A lone tryptophan lies amid the binding site on the EH domain of mouse intersectin-2, with helices on one side and an aspartate-rich loop on the other. All structures and outcomes here are computed, so each verdict reflects a modelled interface rather than an experiment.

Target sequence: SRLKYRQKFNSLDKGMSGYLSGFQARNALLQSNLSQTQLATIWTLADIDGDGQLKAEEFILAMHLTDMAKAGQPLPLTLPPELVPPSFRG

Starting minibinder, 86 residues: SMVRRLEREIRRLIREQERLLPLVARGSPRAEREFFRRFNRAGRLIVRLLAAAGGDRRARRTQRRLKRRVDALFVAAWDAFERLAQ

Co-folded model of the target and the binder:
């Protein structure tokens, strides 16, 4: 759920920077038990602004994508518009 | 051609990631950010290359090989994070 993943973001962002590095997000993403190829795809999809870090909305999206993959749904090649967080829709 | 331009750009990003990887392994936050910026860009270009390749068998083989290299760099960075956390 969105609230759970927001709370997870807050617990990982100890410096209150508003972003998670790959180092900070790694353990949360690995808990999904997805393949590293799947996680690489998820990172690419979630890092919407391409700055190499994940804002809270991007991390929530990443965790949502892990849930989709764990449920057996194939990961899309590109992020469909309905999954883009409102803050990125411009 | 678009296929060849995409291949060259992806290879350039791979080389940059390879140069950054030792610094990522030493825990440099700047190198980590720069590494993942290039990883994200290369991943997006790999999707564009897949589309541009169409039915061209050589281009499809190249796209798969480049994707494997980019994914391997992601894994290498995450392996380095594991060692830093210990």
């Amino acid at each position: 759920s969105r609230l759970k993943y927001r709370q997870k973001f807050n617990s990982l962002d100890k410096g209150m920077s508003g972003y998670l590095s790959g180092f900070q997000a790694r353990n949360a993403l690995l808990q999904s038990n997805l393949s590293q190829t799947q996680l690489a795809t998820i990172w690419t999809l979630a890092d919407i602004d391409g700055d190499g870090q994940l804002k809270a909305e991007e991390f929530i999206l990443a965790m949502h994508l892990t849930d989709m993959a764990k449920a057996g749904q194939p990961l899309p090649l590109t992020l469909p518009p309905e999954l883009v967080p409102p803050s990125f829709r411009g | 051609s678009m296929v060849r331009r995409l291949e060259r750009e992806i290879r350039r990003l791979i080389r940059e990631q390879e140069r950054l990887l030792p610094l990522v392994a030493r825990g440099s936050p700047r190198a980590e950010r720069e590494f993942f910026r290039r990883f994200n860009r290369a991943g997006r270009l790999i999707v564009r290359l897949l589309a541009a390749a169409g039915g061209d068998r050589r281009a499809r083989r190249t796209q798969r090989r480049l994707k494997r290299r980019v994914d391997a760099l992601f894994v290498a960075a995450w392996d380095a994070f594991e060692r830093l956390a210990q």

The binder meets the target's Trp43 with Phe36 and Phe39 from its second helix and Phe74 from its third. Helix 2 also runs along the target loop from Asp47 to Gln53, while helix 3 covers target Arg26. This design is the first current lead.

## Trial 1: positions 39 and 74

With Phe39 to Val and Phe74 to Tyr, the binder is predicted to bind much more weakly. Phe39 rests against target Ala40 and Trp43, whereas valine only grazes Thr44. Tyr74 keeps target Ala40 and Trp43 but loses Leu39, as does binder Trp78. Thinner cover of this hydrophobic patch is a likely cause.

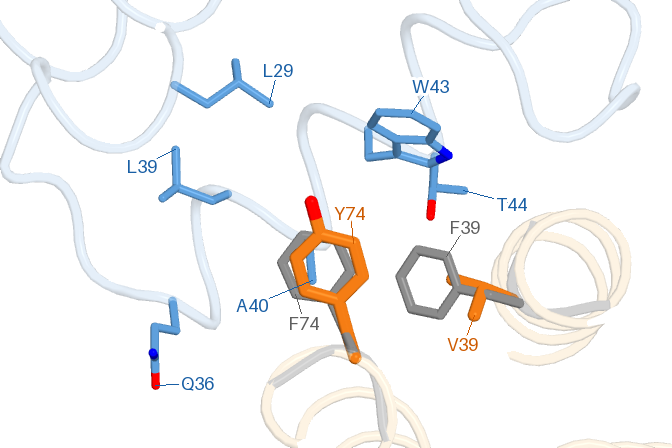
Phe39 to Val and Phe74 to Tyr near target Ala40 and Trp43, with old side chains gray, new ones orange and target residues blue. The close-ups each come from a single predicted structure, whose polar contacts are dashed; the description keeps to bonds found in a majority of the models.

## Trial 2: positions 71 and 84

Asp71 to Leu and Leu84 to His give far weaker predicted binding. The original helix 3 residues only brush the target, Asp71 at Thr37 and Ala40, and Leu84 at Phe23. The variant cannot be placed reliably, which such light contacts do not explain.

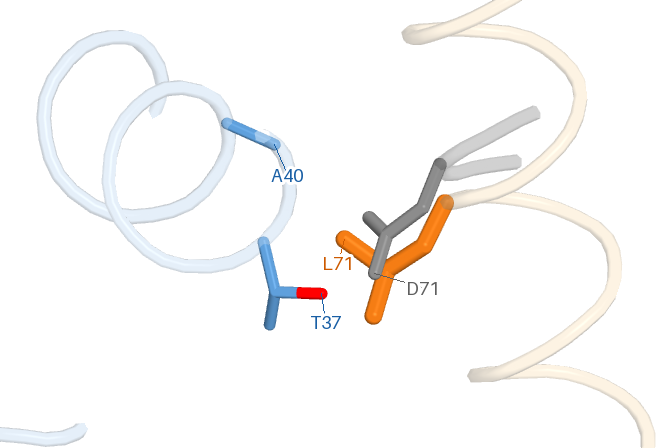
Asp71 to Leu beside target Thr37 and Ala40.

## Trial 3: positions 43 and 81

The variant with Gly43 to His and Phe81 to Tyr is predicted to bind much more weakly. Binder His43 presses against target Thr44, and Tyr81 loses target Gly22. Binder Asn40 trades its hydrogen bonds to the target backbone for bonds to Trp43 and Asp47, suggesting that added bulk shifts helix 2.

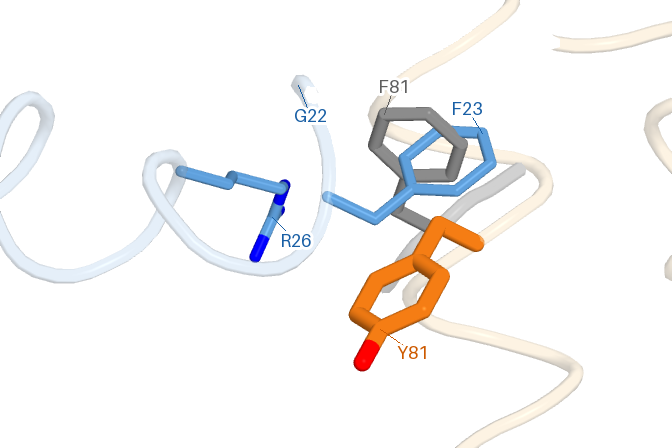
Phe81 to Tyr beside target Gly22, Phe23 and Arg26.

## Trial 4: positions 32 and 39

With Glu32 to Asp and Phe39 to His, the binder is predicted to bind more tightly and becomes the current lead. The shorter Asp32 gives up target Ser21 but still hydrogen-bonds to the backbone of Gly22 and Phe23. His39 preserves the packing against target Ala40 and Trp43 and adds hydrogen bonds to Thr44 and the Ala40 backbone. A polar ring plausibly suits this edge of the hydrophobic patch, although neither mutation is tested alone.

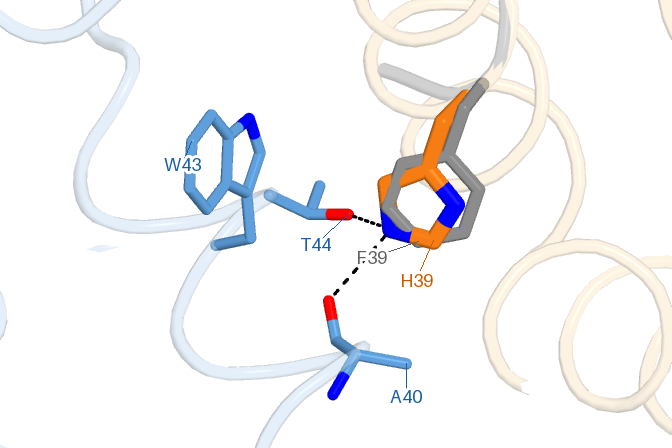
Phe39 to His among target Ala40, Trp43 and Thr44.

## Trial 5: positions 36 and 39

Predicted binding weakens sharply with Phe36 to Ile and His39 to Met, and no dependable pose emerges. In the current lead, Phe36 lies against target Gly22, Trp43 and Gly52. Glycines leave the backbone exposed, a surface that may suit a flat ring better than branched isoleucine. Methionine also lacks the hydrogen-bonding nitrogens of histidine.

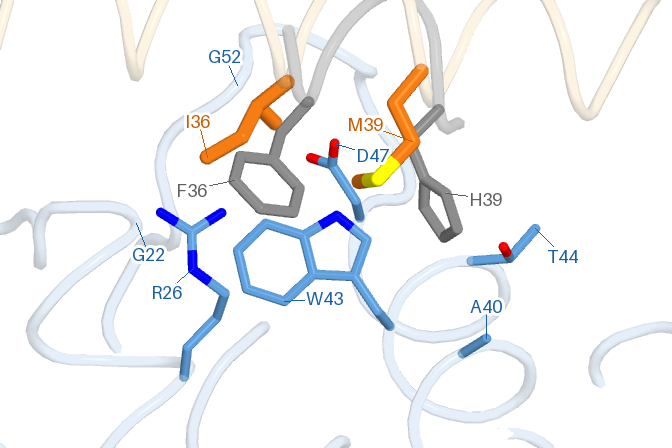
Phe36 to Ile and His39 to Met around target Trp43, Thr44 and Gly52.

## Trial 6: positions 36 and 74

Phe36 to Gln and Phe74 to Ile yield a design predicted to bind far more weakly. Its placement on the target is uncertain. Both original rings touch target Trp43, so removing them together probably strips away much of the packing around it.

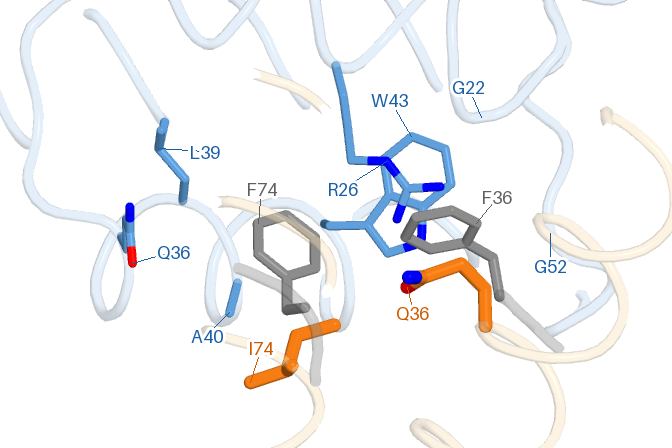
Phe36 to Gln and Phe74 to Ile near target Leu39, Trp43 and Gly52.

## Trial 7: positions 32 and 39

Much weaker binding is predicted for Asp32 to Gly with His39 to Arg. The complex has no trustworthy arrangement. Glycine has no side chain to bond with the backbone of target Gly22 and Phe23, and arginine may be too long for the space beside target Ala40 and Thr44.

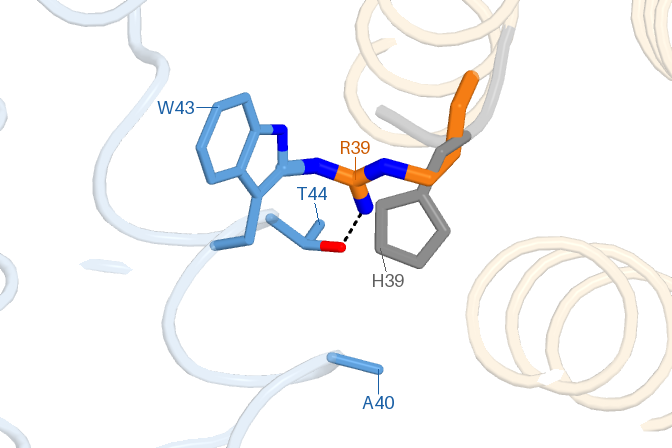
His39 to Arg beside target Ala40, Trp43 and Thr44.

## Trial 8: positions 36 and 71

After Phe36 to Tyr and Asp71 to Ser, the binder is predicted to bind much more weakly. Tyr36 keeps the same packing partners and Ser71 remains peripheral, but binder Asp32, Arg33 and Arg44 lose hydrogen bonds to the backbone of target Phe23, Asp51 and Ile48, respectively. The added ring hydroxyl may nudge helix 2 out of position.

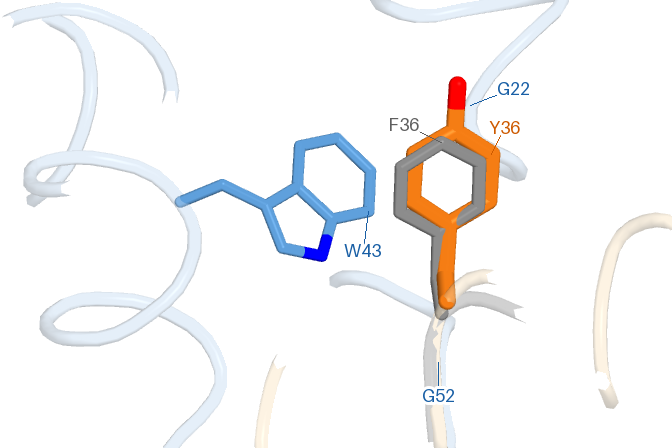
Phe36 to Tyr among target Gly22, Trp43 and Gly52.

## Trial 9: positions 37 and 84

Arg37 to Lys with Leu84 to Tyr greatly weakens predicted binding and leaves the pose unresolved. In the current lead, Arg37 leans on target Asp51 and Leu84 on target Phe23. Lysine preserves the charge, so the bulkier tyrosine is the likelier cause, though the pair does not establish this.

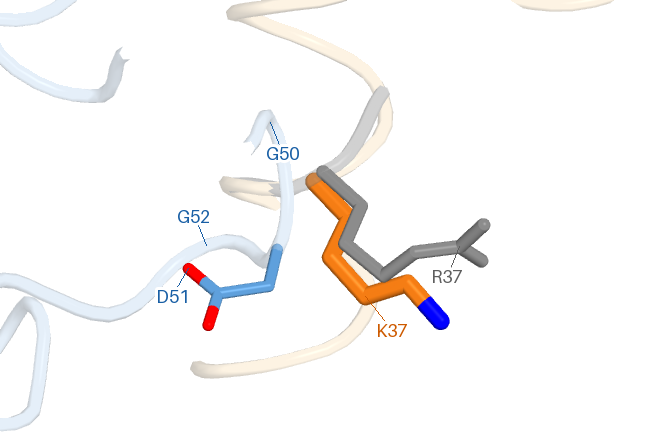
Arg37 to Lys beside target Gly50, Asp51 and Gly52.

## Trial 10: positions 81 and 82

A binder carrying Phe81 to Trp and Glu82 to Gln is predicted to bind far more weakly. No reliable complex is obtained. Phe81 fits against target Gly22, Phe23 and Arg26, where tryptophan may be too large, and neutral glutamine cannot reproduce the salt bridge from Glu82 to target Arg26.

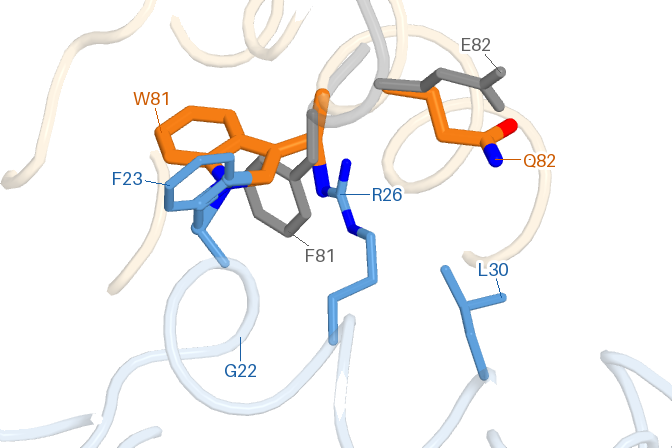
Phe81 to Trp and Glu82 to Gln near target Phe23 and Arg26.

## Trial 11: positions 33 and 37

Arg33 to Gln and Arg37 to Ser leave predicted binding about the same, and the current lead stays. Gln33 retains the arginine's contacts and adds a hydrogen bond to target Gln53. Ser37 still touches target Asp51 and bonds to the Gly50 backbone. Despite the loop's acidity, neither position appears to need a positive charge.

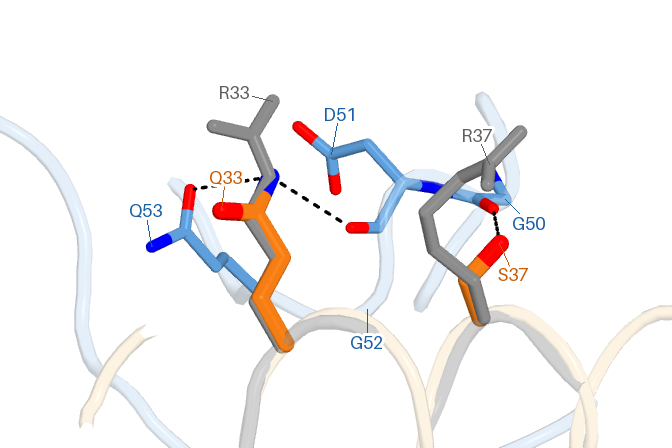
Arg33 to Gln and Arg37 to Ser along target Gly50 through Gln53.

## Trial 12: positions 37 and 78

Tighter binding is predicted for Arg37 to Thr with Trp78 to Tyr, and both enter the current lead. Thr37 replaces packing against target Asp51 with hydrogen bonds to the backbone of Asp51 and Gly52. On helix 3, Tyr78 keeps target Arg26 and Leu30 while exchanging Leu29 and Leu39 for Gln36. Either the new loop bonds or the smaller ring could be responsible.

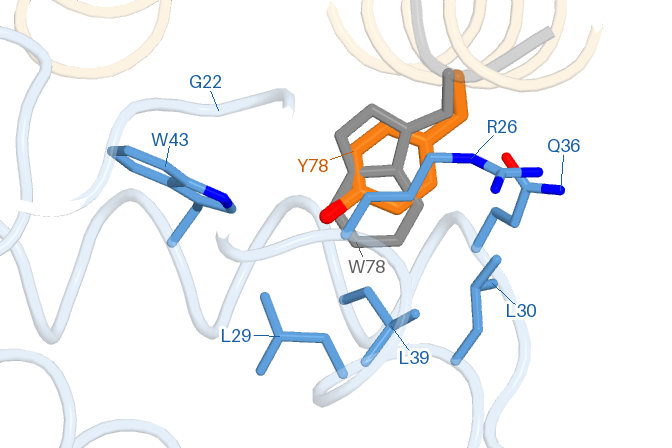
Trp78 to Tyr among target Arg26, Leu29, Leu30, Gln36 and Leu39.

## Trial 13: positions 37 and 40

With Thr37 to Arg and Asn40 to Thr, the design is predicted to bind more tightly and takes over as the current lead. The restored Arg37 again rests on target Asp51, without threonine's backbone bonds. Asn40 touches target Thr44 and bonds to the Asp47 backbone, whereas Thr40 hydrogen-bonds to Trp43 and Asp47 and packs against the latter. A compact hydroxyl linking these two residues is a plausible source of the gain, though it is not isolated.

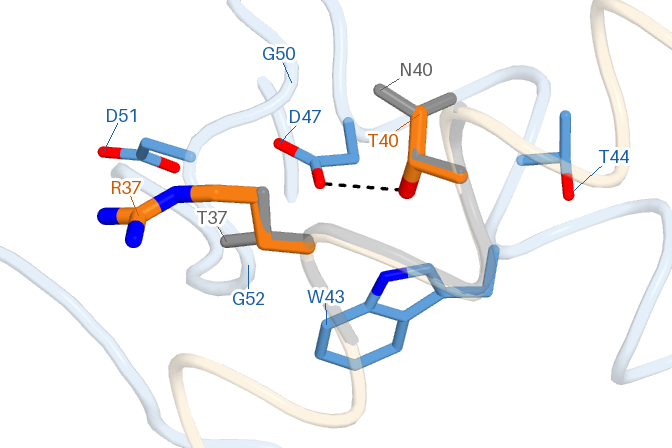
Asn40 to Thr and Thr37 to Arg near target Trp43, Asp47 and Asp51.

## Trial 14: positions 47 and 78

Val47 to Gln and Tyr78 to Glu weaken predicted binding. Binder Gln47 maintains valine's contact with target Leu77, but Glu78 only skims target Phe23 and Arg26, abandoning Leu30 and Gln36. Binder Glu82 also loses its salt bridge. An acid seems a poor substitute for a ring here, even beside an arginine.

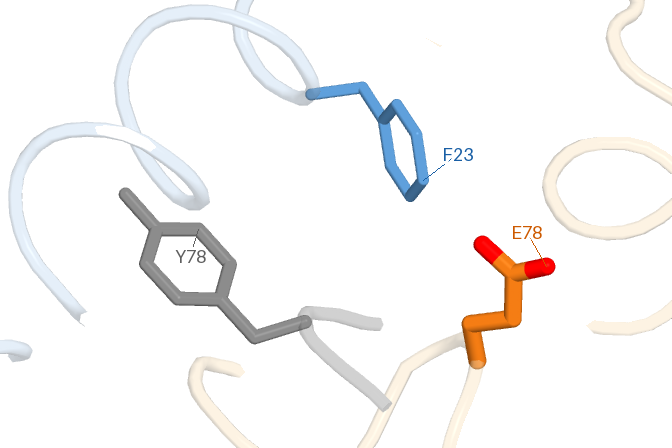
Tyr78 to Glu near target Phe23, with the old binder laid onto the new pose.

## Trial 15: positions 40 and 78

The combination of Thr40 to Trp and Tyr78 to Asp is predicted to bind much more weakly. It has no credible docked position. Tryptophan probably crowds the space where threonine bonds to target Trp43 and Asp47, while aspartate offers little nonpolar surface to target Leu30.

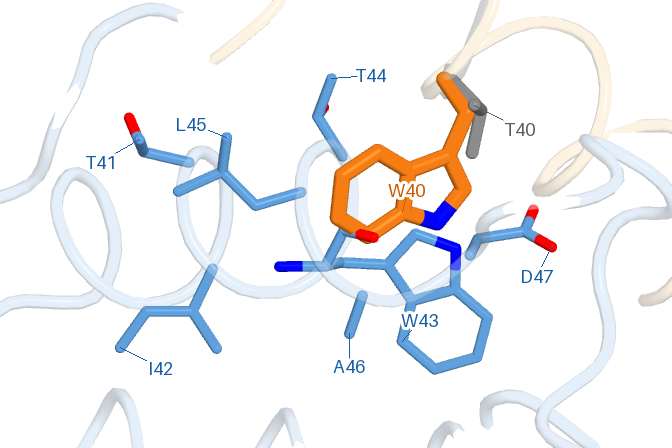
Thr40 to Trp near target Trp43, Thr44 and Asp47, with the variant laid onto the earlier design's pose.

## Trial 16: positions 47 and 82

Weaker binding is predicted after Val47 to Ala and Glu82 to Leu. Binder Ala47 still reaches target Leu77, but Leu82 gives up the salt bridge to target Arg26 and finds no lasting partner. That arginine's hydrogen bond moves from the backbone of binder Tyr78 to that of Phe74. The lost contact at position 82 may matter, as may the smaller alanine.

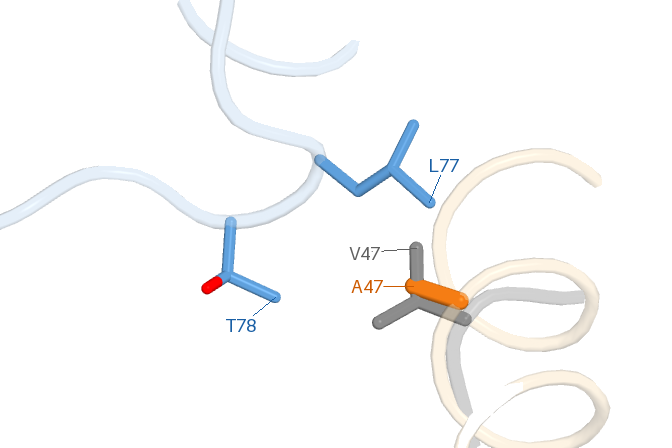
Val47 to Ala beside target Leu77 and Thr78.

## Trial 17: positions 74 and 82

With Phe74 to Ile and Glu82 to Ile, the variant is predicted to bind about as tightly as the current lead, which is retained. Ile74 loses target Leu39 but holds Ala40 and Trp43. Ile82 exchanges the salt bridge for packing against target Leu30, and binder Asp71 and Ala85 gain contacts that may compensate. This tolerance of Ile74 points toward Gln36 as the problem in trial 6, albeit in a different background.

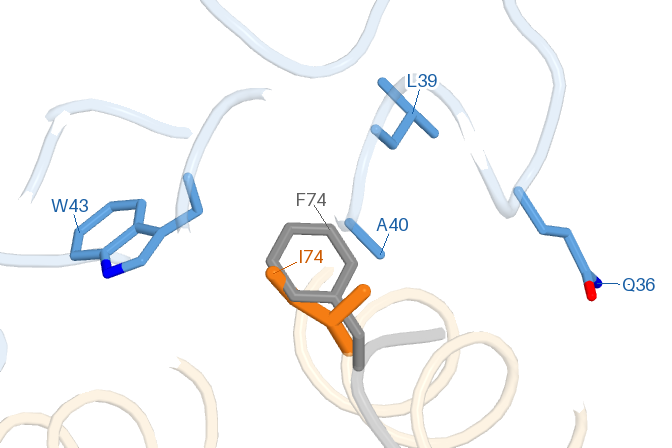
Phe74 to Ile beside target Leu39, Ala40 and Trp43.

## Trial 18: positions 37 and 71

Arg37 to Leu and Asp71 to Leu make little difference to predicted binding and are not kept. Leu37 still meets target Asp51, and Leu71 extends from target Thr37 to Gln36. This may offset the loss of binder Phe74's contact with target Trp43 and of polar bonds to target Arg26. Since Leu71 is accommodated here, His84 becomes the stronger suspect in trial 2.

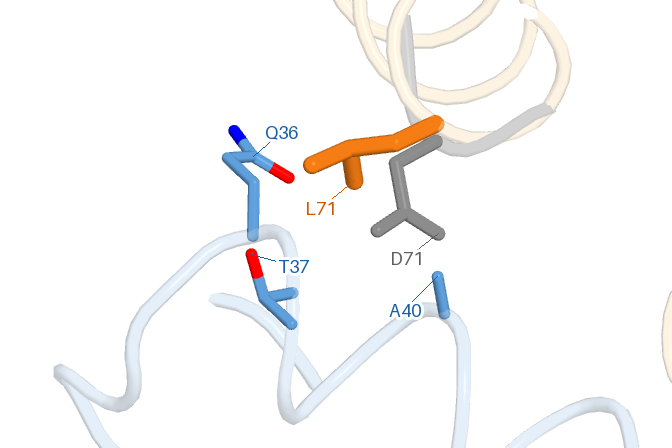
Asp71 to Leu beside target Gln36, Thr37 and Ala40.

## Trial 19: positions 46 and 78

Predicted binding is essentially unchanged by Ile46 to Ser and Tyr78 to Phe, so the current lead stands. Neither residue at binder position 46 engages the target consistently. Phe78 keeps target Arg26 and Leu30 and swaps Gln36 for Leu29. Its hydrogen bond to Arg26 comes from the binder backbone, which may explain why the tyrosine hydroxyl appears dispensable.

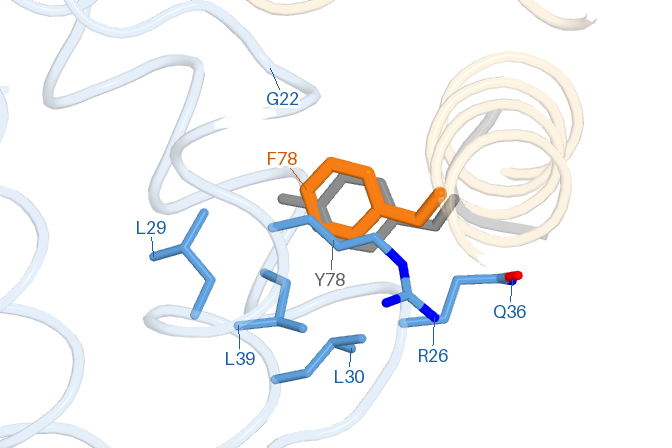
Tyr78 to Phe among target Arg26, Leu29, Leu30 and Gln36.

## What the predictions favor

The best design is that of trial 13, predicted to bind much more tightly than the start. It carries Glu32 to Asp, Phe39 to His, Asn40 to Thr and Trp78 to Tyr.

Final sequence: SMVRRLEREIRRLIREQERLLPLVARGSPRADREFFRRHTRAGRLIVRLLAAAGGDRRARRTQRRLKRRVDALFVAAYDAFERLAQ

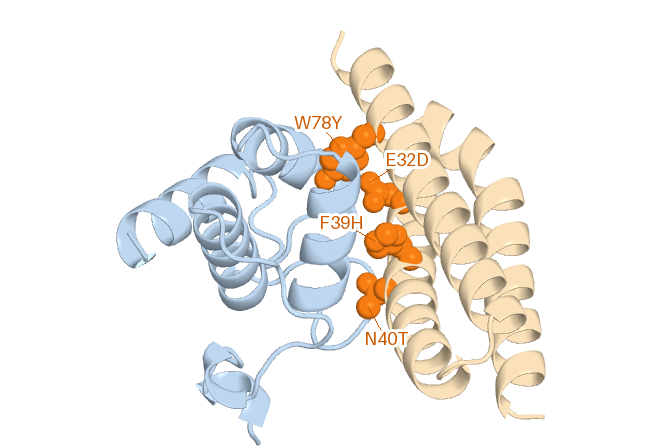
The final complex, with the target pale blue, the binder pale orange and side chains that differ from the start as orange spheres.

Because mutations come in pairs, preferences at single positions remain inferences. Around target Trp43, the predictions favor packing combined with compact hydrogen-bonding groups: phenylalanine at binder position 36, histidine at 39, threonine at 40, and a nonpolar residue such as phenylalanine or isoleucine at 74. Binder Asp32 and Arg44 flank this core with bonds to the target backbone.

Near target Arg26, they favor an aromatic ring at binder position 78, either tyrosine or phenylalanine, with Phe81 and Leu84 covering target Phe23. Binder position 82 can supply a salt bridge or nonpolar packing, and positions 33, 37 and 71 accept some variety.

The predictions disfavor designs that replace binder Phe36 or Leu84, remove the ring at 39, put an acid at 78, or add bulk at 40, 43 or 81.